# Substitutions in a minibinder against a Roadblock/LC7 domain protein

Target, a Roadblock/LC7 domain-containing protein from Actinomycetes: MREAVLAELRKLRGEVVGVTDAAVASVDGMLVAADTDEVRPDVLAALAAAALGLGRSTGEEVGMGELREVVTRCQRGHIVVYAVRKKGLLVVLGDEGLDIGNLHLQSRPAVERLGDILAAG

Starting design, a 69-residue minibinder with three helices: MSAEKFENSKNTLRAFGRIVQVSDDPQLRRDAADLAEAHLAAVVASDEDNDPDAQRELGEMVRETVRGV

The predicted pose of the binder on its target:
């Protein structure tokens, strides 16, 4: 199962210009698989899960429905956390050249396939 | 609170606890514990059911995270 997830992460990293790192975790912050270079993937997974959980709570409080993703825009890059069904997440790191719109477009089928992989698990 | 909201709150607090478990950065560990406490406060304030068992369970999770710092 981890191998199929890792294959998806490598595919996404290769398909989307600007993606530098990616990981899949459960929403409680436990790492499933990562394709990362100089980032500690277990810390990234925990941080991503916390961000997703806060995003969900915020959306619920203000009545905006289900959370789609959390986007963190930094001076030197972007961090995007996608919900993968109810229990999983995909976190993507990108550099300044990352086009967020293109990432969302390319990530949609990846998130769907990851959801299928994790459900089979 | 709804079952879905309670489950999300538990997962969120578990994630903050996980940050404390895996991080070597003292500031990040302290920030995670502070955010866990803030999140609990927000969940309790918005709990229209005022469910003491649910709130107690979430409180215990936060205390465990704080103890880990």

The target site is a largely nonpolar helical surface that includes Val43, Ala46, Leu47, Ala50, Gly53 and Leu54, bordered by charged residues such as Asp28, Arg40 and Arg56. The binder lays helix 1 along it, with helix 2 alongside. All structures are models, and each gain, loss or tie in binding is computed rather than measured. Every variant is compared with the working design, the best one up to that point.

## P52L

P52L comes out level with the starting design in the prediction and is not kept. Neither proline nor leucine at this helix 3 position holds a lasting contact with the target.

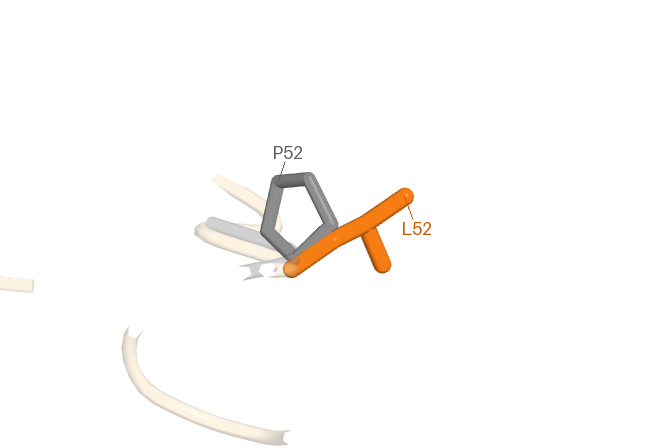
P52L, with no target residue near enough to draw; close-ups show the old side chain in gray, the new in orange and target residues in blue. In every panel, a dashed line is a polar contact in that particular model; the text goes by what most predictions agree on, which may be fewer bonds.

## L28M

With L28M, the prediction is essentially unchanged, and leucine stays. Leu28 in binder helix 2 rests against target Leu47, while methionine also reaches Val43. Either nonpolar side chain appears adequate here.

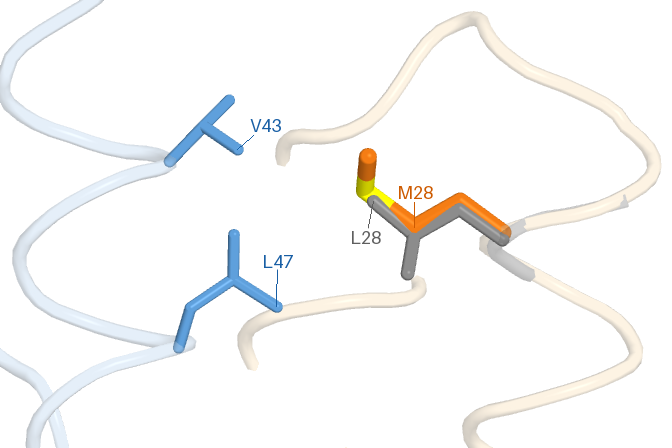
L28M beside target Val43 and Leu47.

## R18F

R18F comes out far behind in the prediction and is discarded. Arg18 in binder helix 1 lies against target Met30 and Ala46. The variant has no reliable docked arrangement, so its contacts cannot be read. A rigid ring may fit poorly where a flexible, charged chain sat close to target Asp28.

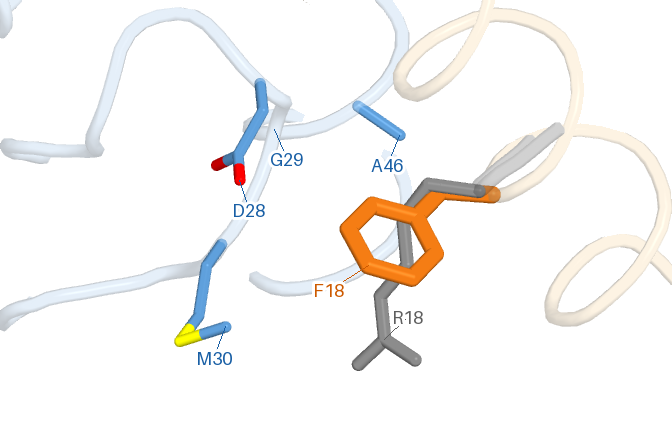
R18F with target Asp28, Gly29, Met30 and Ala46.

## N8D

N8D puts the variant ahead in the prediction, and it becomes the working design. Asn8 in helix 1 contacts target Arg56 and hydrogen-bonds to Ser57. Aspartate only grazes target Arg56 and Lys86, while binder Glu4 gains contact with Lys86. A negative charge near these basic residues plausibly outweighs the lost hydrogen bond.

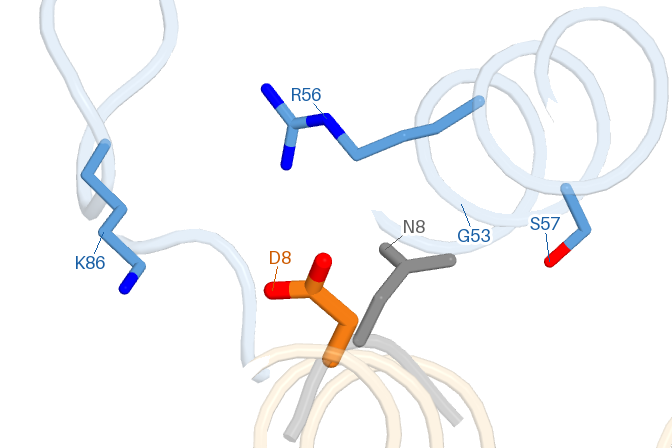
N8D among target Gly53, Arg56, Ser57 and Lys86.

## D24Y

The D24Y variant falls behind in the prediction and is set aside. Asp24, in the binder loop after helix 1, forms a salt bridge with target Arg40. Tyrosine still lies against that arginine but has no charge to pair with it, which probably explains the loss.

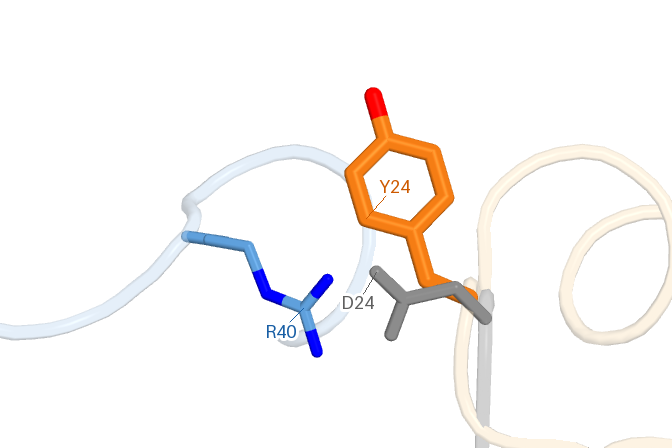
D24Y next to target Arg40.

## F16M

F16M comes out ahead in the prediction and joins N8D in the working design. Phe16 in helix 1 touches target Ala50 and Leu54, whereas methionine keeps only Leu54. The contacts alone do not explain the gain, although a slimmer, flexible side chain may settle more easily against the target helix.

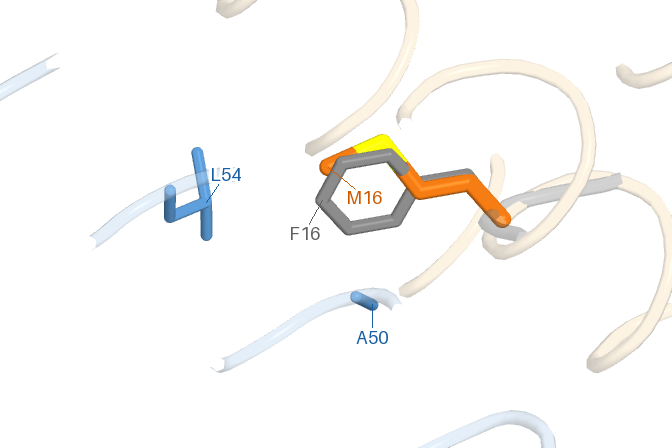
F16M facing target Ala50 and Leu54.

## N11A and M16L

Together, N11A and M16L finish behind in the prediction, and neither is kept. In helix 1, Ala11 retains the asparagine's contact with target Val27, but Leu16 meets target Ala50 instead of Leu54. Binder Thr12 and Leu35 pick up Leu54, binder Arg14 forms a salt bridge with target Asp28, and binder Arg18 leaves target Gly29. Branched leucine may fit less well than methionine, but the two substitutions cannot be separated.

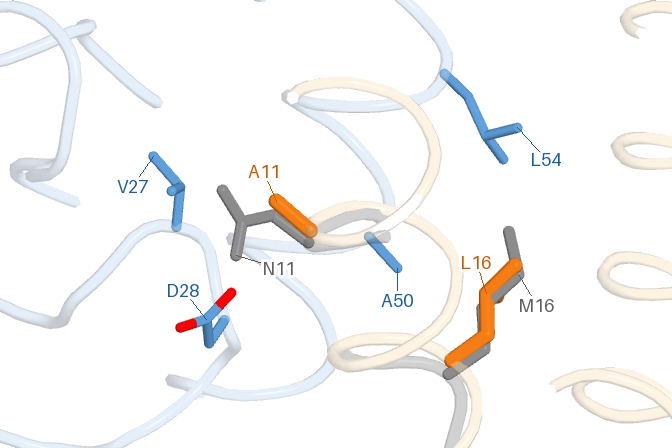
N11A and M16L with target Val27, Asp28, Ala50 and Leu54.

## P52L in the N8D, F16M background

Here P52L again ties in the prediction, so proline remains. Position 52 still stays clear of the target. A hydrogen bond from binder Ser46 to target Glu61 disappears at no evident cost.

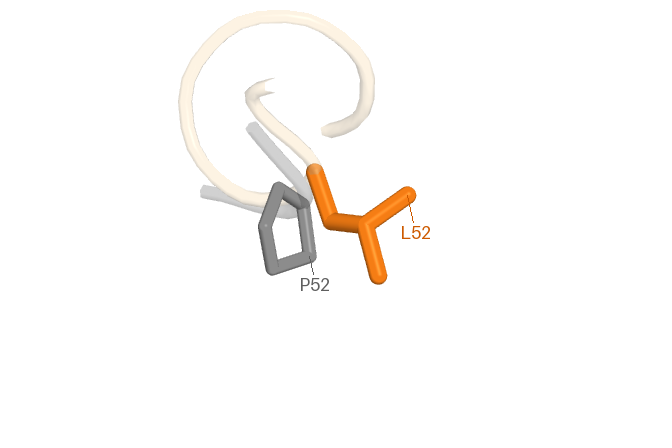
P52L, with no target residue close enough to show.

## V22Y

The prediction places V22Y behind the working design, which keeps valine. Val22, late in helix 1, sits against target Asp42 and Val43 and makes a backbone hydrogen bond with Arg40. Tyrosine preserves that bond and the Asp42 contact but loses Val43. Binder Arg18 trades target Ala46 for a salt bridge and hydrogen bond with Asp28, and binder Met16 gains target Ala50. The ring may be too bulky for the local packing.

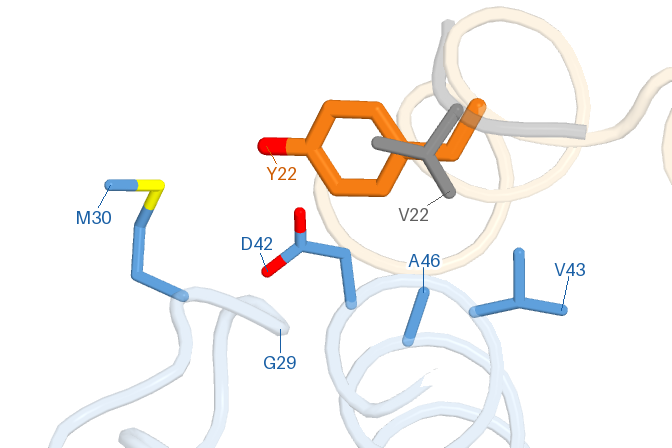
V22Y with target Gly29, Met30, Asp42, Val43 and Ala46.

## K5G

K5G makes no real difference to the prediction and is not adopted. Lys5 in helix 1 only brushes target Glu60, so glycine presumably removes little. Binder Arg18 also loses contact with target Gly29.

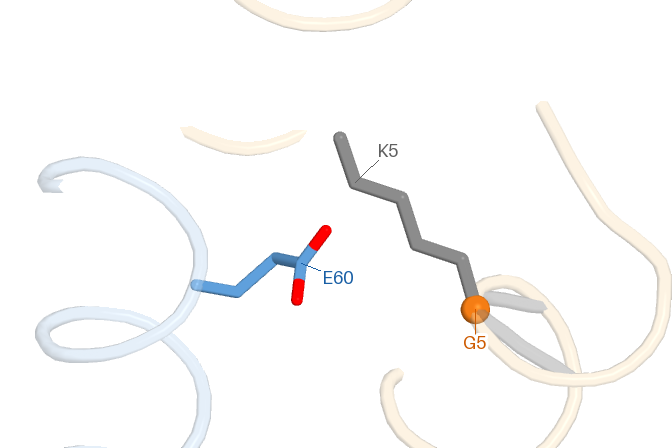
K5G near target Glu60.

## R14D and R18F

The pair R14D and R18F lands far behind in the prediction and is dropped. In helix 1, Arg14 contacts target Asp28, and Arg18 spans target Gly29, Met30 and Ala46. Without them, the model finds no dependable placement for the binder. Asp14 could repel target Asp28, but R18F causes a large decline by itself, so the share due to R14D is unknown.

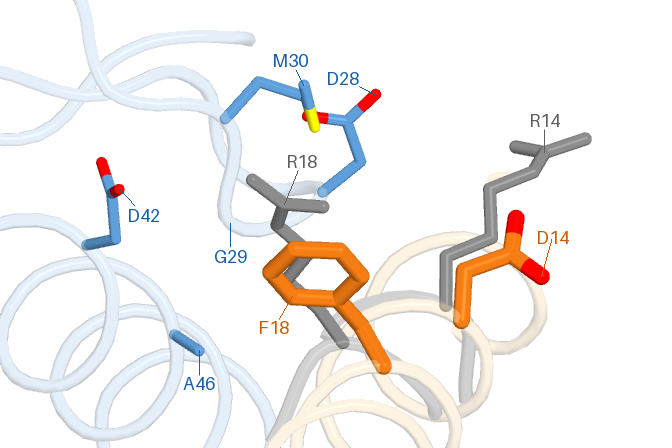
R14D and R18F with target Asp28, Gly29, Met30, Asp42 and Ala46.

## H39F and G68A

Combining H39F with G68A moves the variant ahead in the prediction, and both enter the working design. His39 in helix 2 by now only skims target Leu54 and Ser57, whereas phenylalanine packs against Leu54. Binder Leu35 also gains Leu54, while binder Leu28 loses target Leu47. Position 68 in helix 3 has no lasting target contact with either residue. Better nonpolar cover of Leu54 and alanine's greater helix preference are both plausible causes, and neither is tested alone.

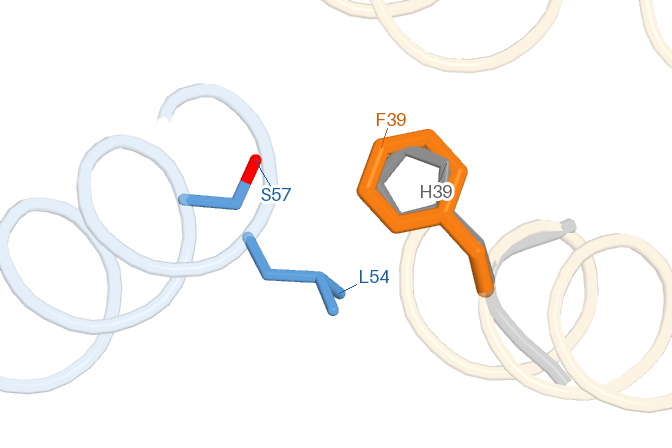
H39F beside target Leu54 and Ser57.

## L35Y

L35Y trails in the prediction, so leucine is retained. Leu35 in helix 2 presses against target Leu54, but tyrosine holds no lasting target contact, suggesting that its larger ring does not fit there. New contacts from binder Met16 to target Ala50 and binder Leu28 to target Leu47 do not compensate.

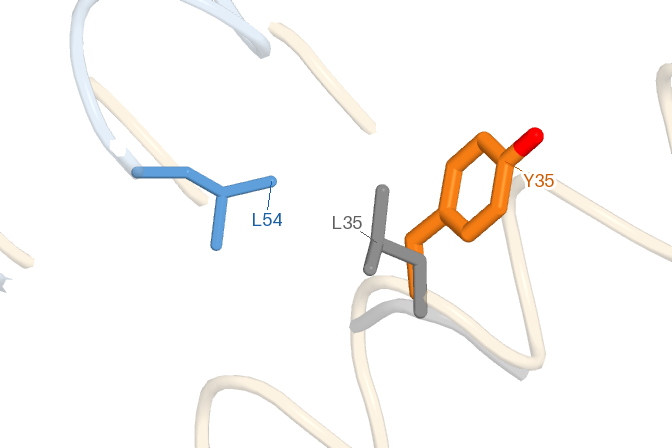
L35Y near target Leu54.

## T12S and M16F

With T12S and M16F, the variant comes out behind in the prediction and is not carried forward. Thr12 in helix 1 lies over target Gly53, which serine, one methyl group smaller, scarcely reaches. Phe16 adds target Ala50 to the Leu54 contact. Binder Leu28 regains target Leu47, but binder Ala15 and Leu35 lose target Asp28 and Leu54, respectively. The result agrees with the earlier preference for Met16, though Ser12 may contribute.

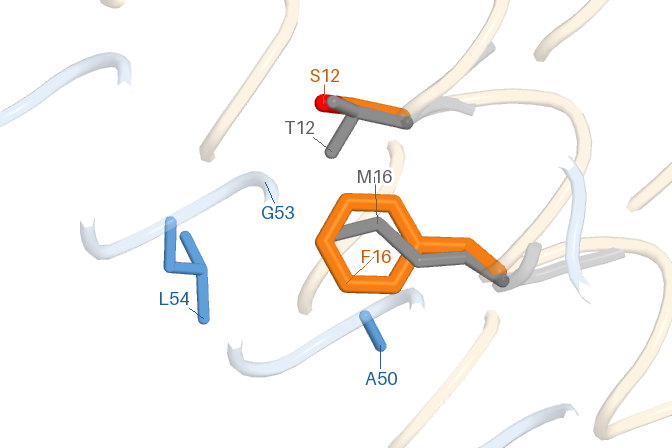
T12S and M16F with target Ala50, Gly53 and Leu54.

## E4D and L35E

E4D with L35E drops far behind in the prediction, and both are rejected. Glu4 in helix 1 forms a salt bridge with target Lys86, which the shorter aspartate does not hold. In helix 2, Glu35 only grazes target Leu54 and puts a charge where leucine supplied nonpolar packing. Either change could account for much of the decline.

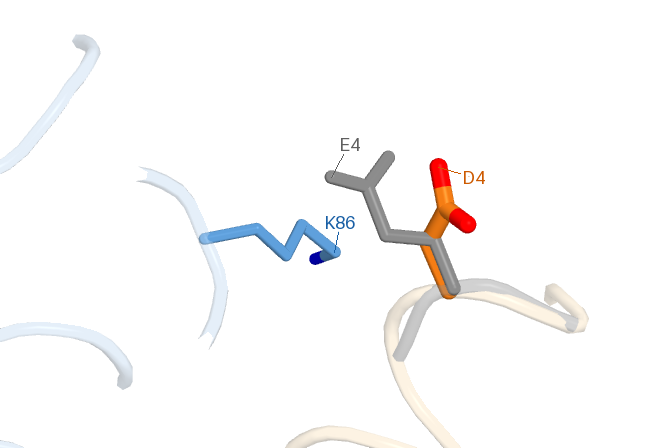
E4D near target Lys86.

## D8S and F39I

The prediction puts D8S with F39I far behind, leaving the working design unchanged. Asp8 now forms a salt bridge with target Lys86, whereas serine merely brushes target Ser57. Ile39 retains the phenylalanine's contact with target Leu54. Binder Glu4 loses Lys86, and binder Asn11 and Ala15 lose a contact and a backbone hydrogen bond, respectively, with target Asp28. Binder Met16 and Leu28 gain target Ala50 and Leu47. Losing the charge at position 8 is a plausible cause, but F39I may share responsibility.

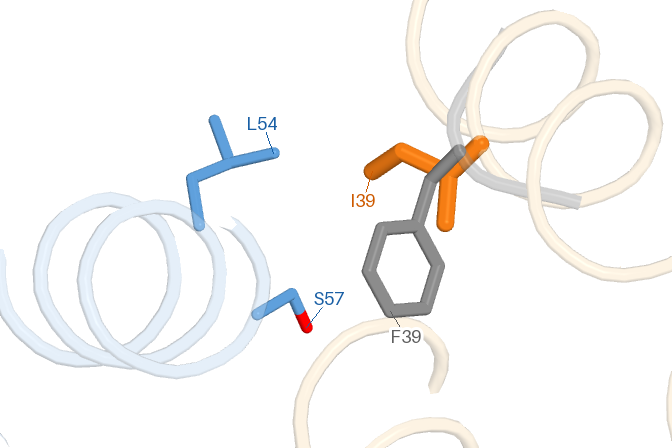
F39I beside target Leu54 and Ser57.

## K5F

K5F comes out behind in the prediction, and lysine stays. Phenylalanine rests against target Glu60, which Lys5 hardly reaches. Since glycine is tolerated here, the cost more likely comes from placing a bulky nonpolar ring beside a carboxylate than from losing the lysine.

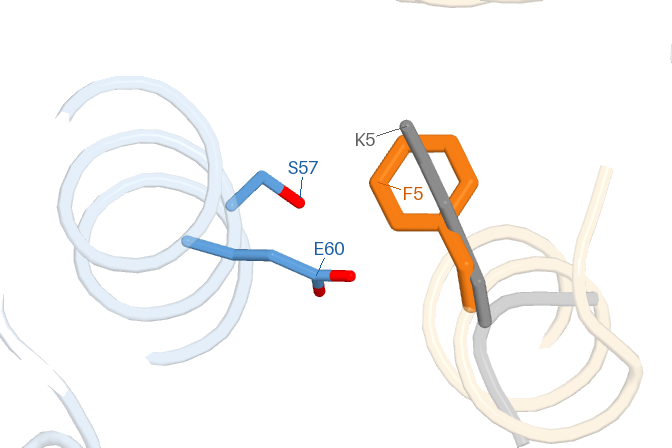
K5F with target Ser57 and Glu60.

## The final design

The best design overall carries N8D, F16M, H39F and G68A. It comes out far ahead of the starting design in the prediction, and its interface is modelled with confidence.

Final sequence: MSAEKFEDSKNTLRAMGRIVQVSDDPQLRRDAADLAEAFLAAVVASDEDNDPDAQRELGEMVRETVRAV

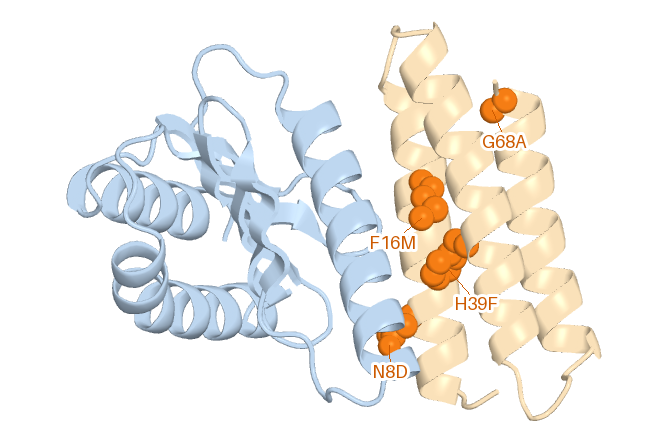
The final complex, with the target in pale blue, the binder in pale orange and side chains that differ from the start as orange spheres.

## What this target wants from a binder

The predictions favor a nonpolar center with matched charges at its ends. Binder Met16, Leu35 and Phe39 cover target Leu54, with flexible methionine preferred to phenylalanine at 16 and leucine to tyrosine at 35. Along helix 1, Thr12 covers target Gly53, Ala15 meets Ala49, Ala50 and the Asp28 backbone, Ile19 meets Ala46 and Leu47, and compact Val22 meets Val43. Ala15 and Ile19 are never varied, so their importance is inferred from contacts alone.

At the ends, the predictions favor acidic binder residues: Glu4 and Asp8 for target Lys86, and Asp24 for target Arg40. Binder Arg18, over target Met30 and Ala46, is best retained, while positions 28 and 52 accept the alternatives tried.

The models disfavor the aromatic replacements tried at binder positions 5, 18, 22, 24 and 35. Paired substitutions also caution against shortening Glu4, neutralizing Asp8 or placing a charge against target Leu54. Added contacts alone do not ensure better predicted binding.